# Designing a minibinder against the PRC barrel of RimM

A tryptophan on a β-strand, with a glutamate, a lysine and several loops nearby, marked the binding site on the target, the PRC barrel domain of ribosome maturation factor RimM. The binder was a helical protein of 92 residues. All structures here were modeled, so every effect on binding should be read as a prediction rather than a measurement.

Target sequence: DGVYYYRELLGCKVLDDESGEEIGELTDIEAPGANDIWEVTDKNGKSFWLPYIPQVVKSVDIDKKEVRVELMEGL

Starting binder: SPPAETRALVKEIRAKLAAFEAKMKEKGLEGDKKLASRFKTLDFREARGFGLFAQEILLGADSPEAQARLAKLLKDYQSLRKDVNDLLAKVN

A model of the two together, with the target as the first chain:
Amino acid sequence: DGVYYYRELLGCKVLDDESGEEIGELTDIEAPGANDIWEVTDKNGKSFWLPYIPQVVKSVDIDKKEVRVELMEGL
Amino acid sequence: SPPAETRALVKEIRAKLAAFEAKMKEKGLEGDKKLASRFKTLDFREARGFGLFAQEILLGADSPEAQARLAKLLKDYQSLRKDVNDLLAKVN
């Protein structure tokens, strides 16, 4: 629980947890330290990176290929 | 502080990258593959750097190791600003 292969995560639809809106697709994962960072790429090809920590990643549903995130307001 | 300085650089760099895109459209340079490729590289560096910055801030770690990572991020952002300024100068 909470441990996933990269191939299970890559390609997941990334949704805003509050609104349910699709933010983009999970397109890359890097492990720079204790917590991974995720690249999310939107429909226009622009990307941003999110940390894989509970404050940001709220749920992962491998069967549906969906991930719900809370965008980092106040940063 | 390093976090405050980094946050200011993020705002500055993002504004400059947006200005670069606007200038490319104004001058009809969207087909210039070298400029477009360089822009994508710098844009990627900024986006990845912000992910690392957000991770440090949200975890709230104040260890010497976390402080060193934040100091490195600041230096990386300072270097990025220089490269973004150089790119923007090519289209002004």

At the start, the binder's helix 2 supplied most of the interface. Its Phe44 and Arg48 rested against target Trp49, while its Asp43 and Arg48 formed salt bridges with target Lys46 and Glu30, respectively. Each candidate was made from the best design so far, called the parent, and compared with it.

1. Predicted affinity after Phe53→Leu + Ala54→Trp, both in helix 2, stood below that of the parent. Binder Phe53 had made no lasting target contact, while Ala54 had rested against target Met72. The candidate could not be placed reliably on the target. A bulky tryptophan may have crowded the interface, although the two substitutions were not tested separately.

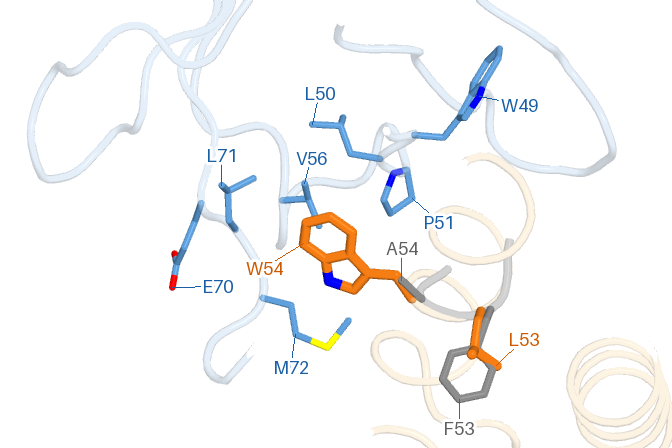
Phe53→Leu + Ala54→Trp near target Trp49, Pro51 and Met72, with old side chains gray, new ones orange and target residues blue. The close-ups each come from a single predicted structure, whose polar contacts are dashed; the description keeps to bonds found in a majority of the models.

2. Our model estimated that Ala47→Met + Gly51→Glu diminished binding. Both small helix 2 residues had only grazed the target, Ala47 near target Phe48 and Gly51 near target Ile37, Trp49 and Pro51. No dependable complex emerged, suggesting that this face of the helix lacked room for at least one of the longer side chains.

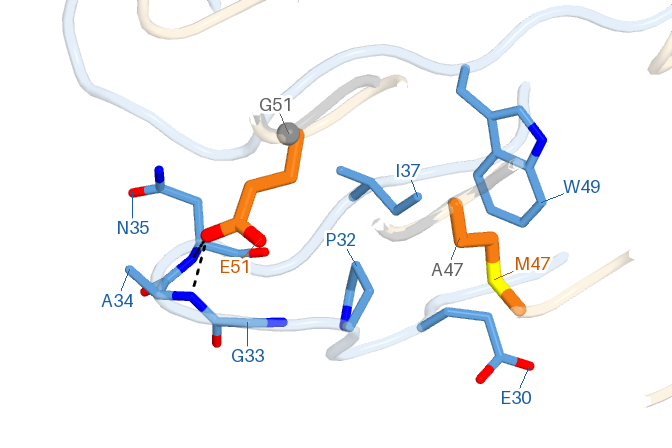
Ala47→Met + Gly51→Glu with target Glu30, Asn35 and Trp49, the old binder overlaid on the new pose.

3. Leu52→Met + Leu58→Asn, in helix 2, left computed affinity diminished versus the parent. Binder Leu52 had touched target Pro32 and Ile37, and binder Leu58 had nestled among target Ile53, Met72 and Leu75. The new binding geometry was uncertain. Putting a polar asparagine into that hydrophobic patch was a plausible cause.

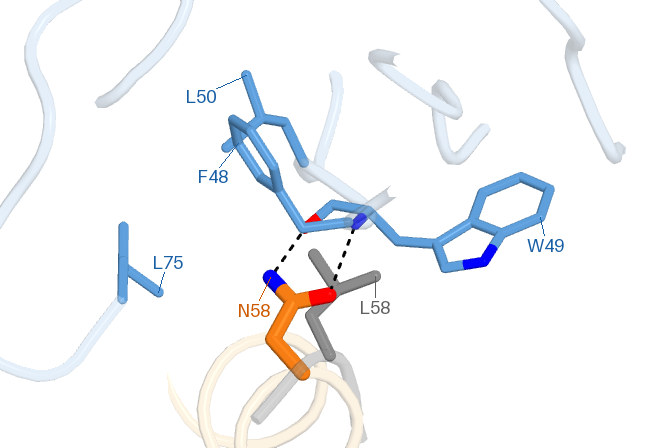
Leu58→Asn with target Phe48, Trp49 and Leu75, the old binder overlaid on the new pose.

4. Modeled affinity after Ala54→Tyr fell below the parent's. The helix 2 alanine had met target Met72 with just a methyl group, and the tyrosine version found no convincing fit. This single substitution suggested that a large ring was hard to accommodate there.

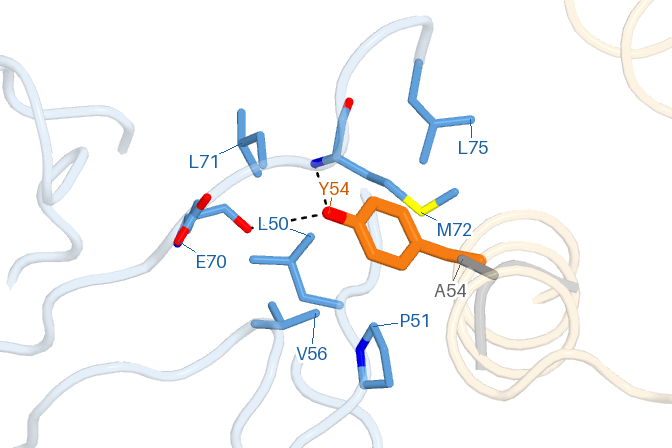
Ala54→Tyr near target Pro51, Val56 and Met72.

5. The model estimated that Phe44→Trp + Arg48→Asn weakened binding. Both original helix 2 residues had leaned on target Trp49, and the candidate's placement was unreliable. A short, neutral asparagine could not reproduce the salt bridge to target Glu30, though the larger ring at binder position 44 may also have contributed.

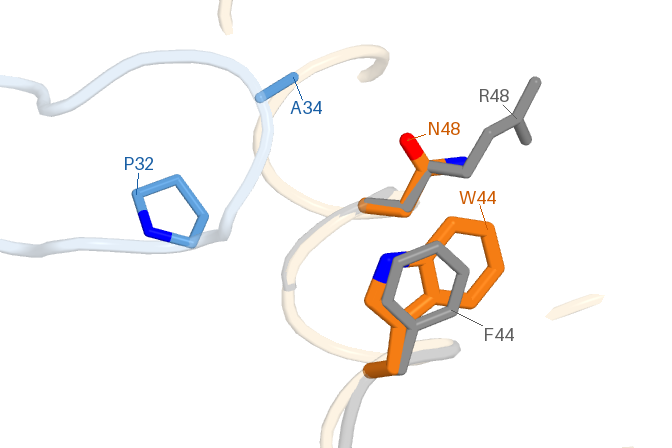
Phe44→Trp + Arg48→Asn with target Pro32 and Ala34, the old binder overlaid on the new pose.

6. With Asp43→Glu + Ile57→Trp in helix 2, predicted affinity was roughly retained. Binder Glu43 kept the negative charge and the salt bridge to target Lys46, while Trp57 reached target Met72 as well as Leu75, which the isoleucine had already touched. Binder Pro2 and Thr6 also met target Leu75, binder Leu58 lost it, and binder Glu21 paired with target Lys46. The added contacts brought no clear benefit, so the starting design remained the parent.

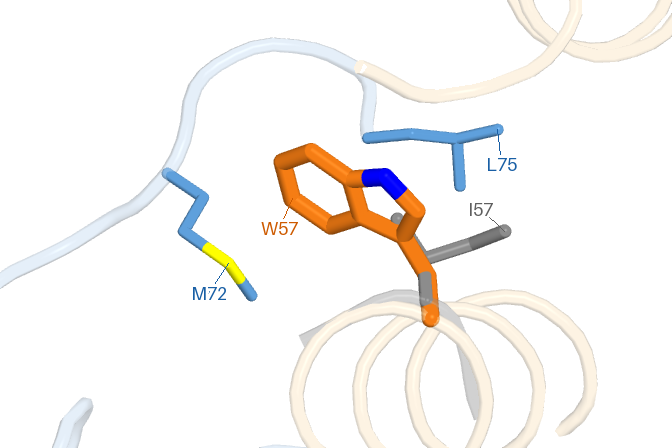
Ile57→Trp beside target Met72 and Leu75.

7. Expected affinity after Arg48→Phe + Leu52→Phe stood below that of the parent. These helix 2 substitutions removed the charge facing target Glu30 and put a rigid ring where leucine had met target Pro32 and Ile37. Either could have been responsible, and the modeled complex was too uncertain to show new contacts.

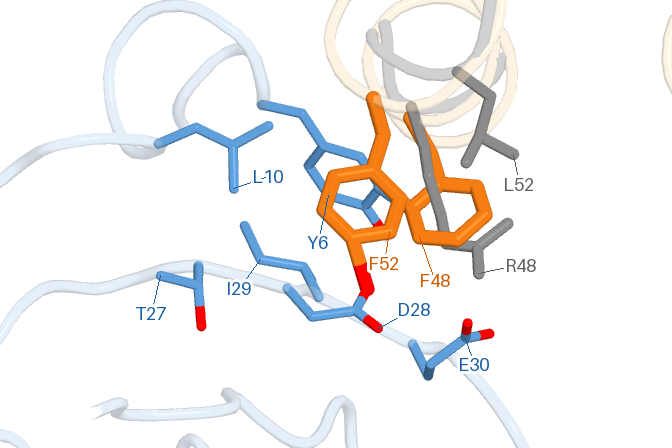
Arg48→Phe + Leu52→Phe with target Tyr6, Ile29 and Glu30, the old binder overlaid on the new pose.

8. Our model estimated that Gln55→Ser + Leu59→Ser greatly boosted binding. In helix 2, binder Gln55 had hydrogen-bonded to the backbone of target Asn35, and Leu59 had lain against target Ile53. Now both serines hydrogen-bonded to target Asn35, and Ser55 preserved the glutamine's contact with target Pro51. Short hydroxyl side chains probably suited this polar loop residue and let the helix settle closer, though neither could be credited alone. This candidate became the parent.

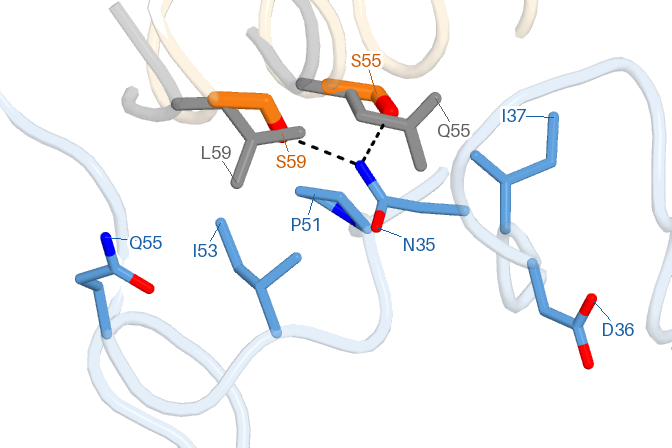
Gln55→Ser + Leu59→Ser near target Asn35, Pro51 and Ile53.

9. With Ala47→Lys + Ala54→Trp in helix 2, computed affinity was probably diminished versus the parent. Binder Lys47 lay against target Phe48, which alanine had only brushed, while Trp54 kept target Met72 but lost the contact Ala54 had made with target Pro51. Binder Arg14 and Phe50 gained target Gly74, and binder Glu21 replaced Asp43 opposite target Lys46, but binder Ile57 and Leu58 let go of target Leu75. Bulk at position 54 was again a reasonable suspect.

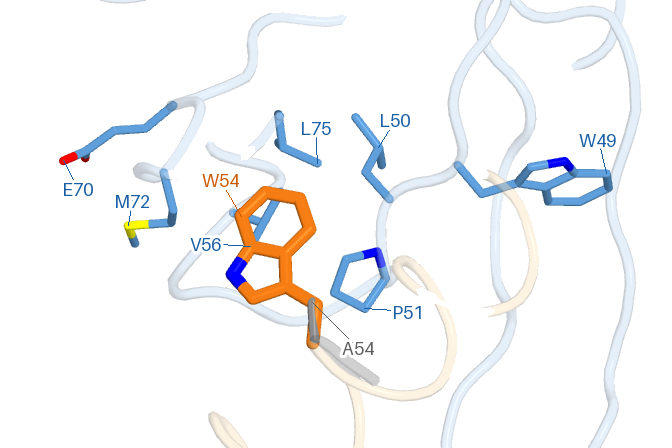
Ala54→Trp near target Pro51, Met72 and Leu75.

10. Predicted affinity after Arg7→Leu, in helix 1, stood slightly above that of the parent. Binder Arg7 had touched target Leu75 in the starting design but had no persistent target contact in this parent, and neither did the leucine. Elsewhere, binder Arg14 hydrogen-bonded to the backbone of target Gly74 and Phe50 met the same glycine, while binder Ile57 and Leu58 lost target Leu75. Direct contacts did not explain the small gain, but the substitution was carried forward.

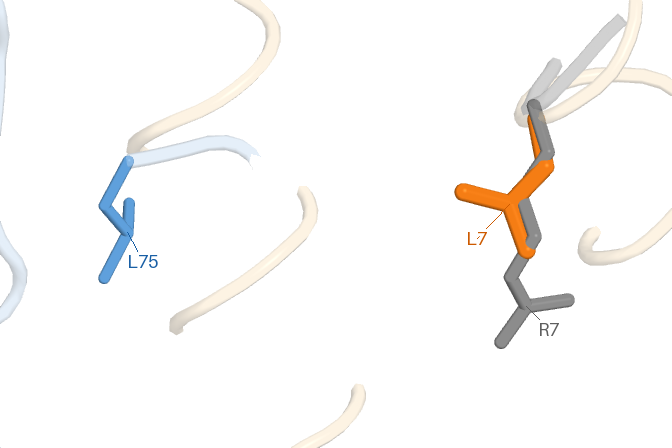
Arg7→Leu with target Leu75.

11. The model estimated that Arg48→Asp sharply diminished binding. The helix 2 arginine had paired with target Glu30 and lain against target Trp49, and without it no trustworthy arrangement was found. Aspartate was probably too short to cover the tryptophan, and its negative charge may have repelled the glutamate.

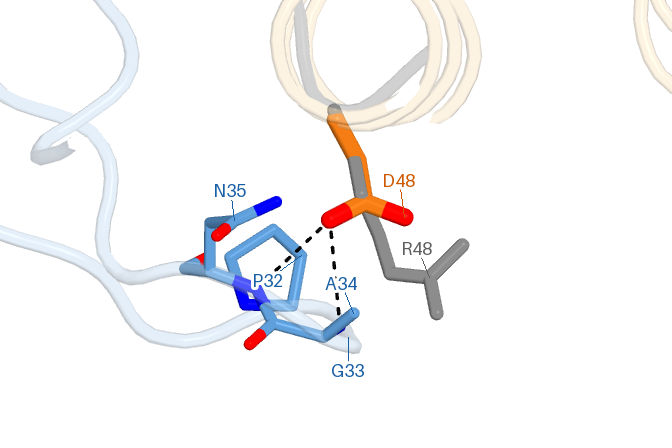
Arg48→Asp with target Pro32, Gly33, Ala34 and Asn35, the old binder overlaid on the new pose.

12. Ala47→Gly + Leu52→Trp left modeled affinity greatly diminished versus the parent. In the parent's helix 2, Ala47 had rested on target Phe48 and Leu52 on target Pro32 and Ile37. The candidate had no well-defined placement. Glycine may have loosened the helix and given up a contact, or tryptophan may have overfilled the leucine's space.

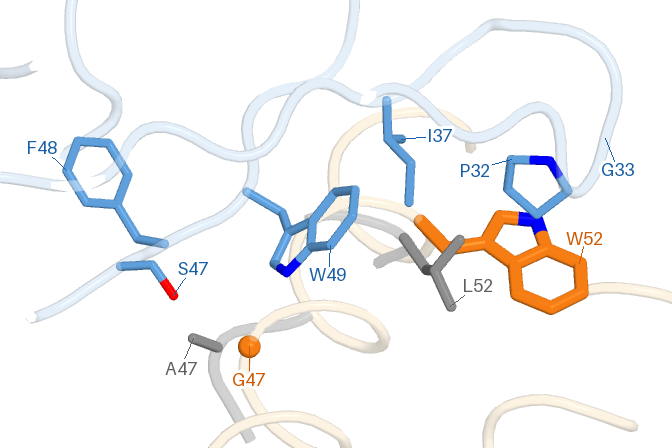
Ala47→Gly + Leu52→Trp near target Pro32, Ile37 and Phe48.

13. Computed affinity after Gly51→Tyr stood far below that of the parent. This helix 2 glycine had only skimmed target Ile37, Trp49 and Pro51, yet replacing it left no reliable complex. Its lack of a side chain was likely what allowed the helix to approach so closely.

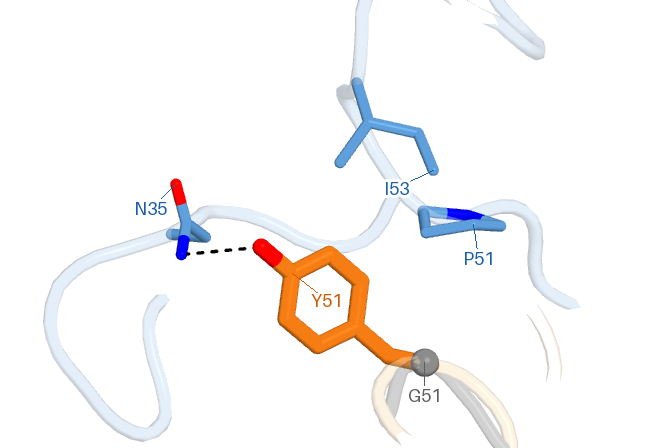
Gly51→Tyr with target Asn35, Pro51 and Ile53, the old binder overlaid on the new pose.

14. Our model estimated that Leu52→Met boosted binding, and the substitution was kept. The helix 2 methionine still touched target Pro32 but no longer target Ile37, so contacts alone did not explain the gain. A flexible, unbranched chain may have fitted more easily against the loop. The result also pointed to Leu58→Asn as the liability in candidate 3, although that candidate had a different parent.

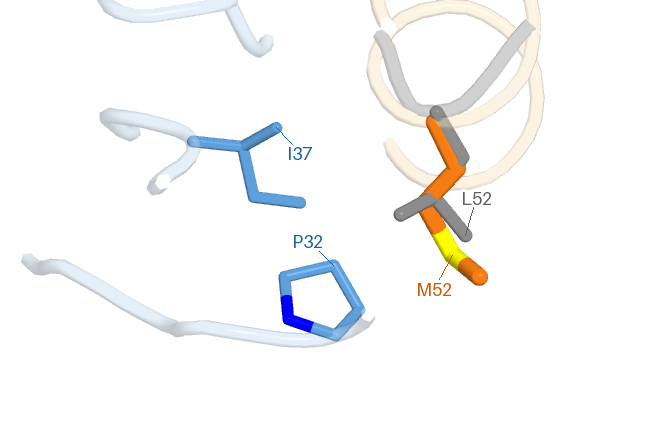
Leu52→Met near target Pro32 and Ile37.

The best design was candidate 14, which carried Arg7→Leu + Leu52→Met + Gln55→Ser + Leu59→Ser. It was predicted to bind far better than the starting design, with a confidently modeled interface.

Final binder: SPPAETLALVKEIRAKLAAFEAKMKEKGLEGDKKLASRFKTLDFREARGFGMFASEILSGADSPEAQARLAKLLKDYQSLRKDVNDLLAKVN

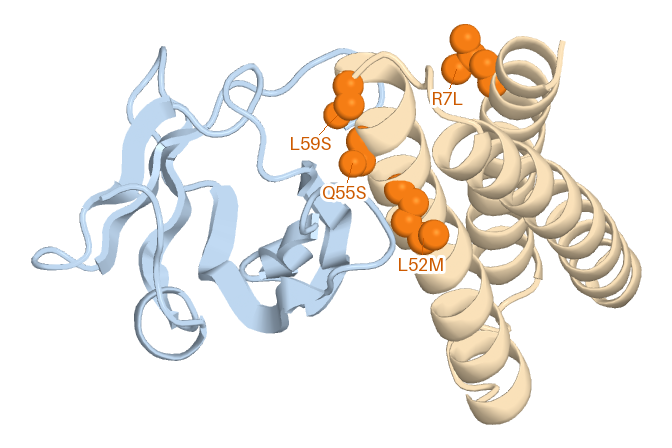
The final complex, with the target pale blue, the binder pale orange and side chains that differ from the start as orange spheres.

The predictions favored a binder whose helix 2 carried the interface, with arginine at position 48 spanning target Glu30 and Trp49, flexible methionine at 52 against target Pro32, and serines together at 55 and 59 bonding to target Asn35. Binder Phe44 on target Trp49, an acidic residue at 43 facing target Lys46, and hydrophobic Leu58 against target Ile53 and Met72 supported this arrangement. Binder Arg14 and Phe50 also held the target's C-terminal end, and Arg69 in helix 3 touched target Gly33, though these three were never varied.

The predictions also favored staying small where the helix ran close to the target, with glycine at binder position 51 and alanine at 54. They argued against aromatic rings at either position and against a negative charge at 48. Less certainly, because the evidence came from paired substitutions, they disfavored aromatic rings at 52 and a polar side chain at 58.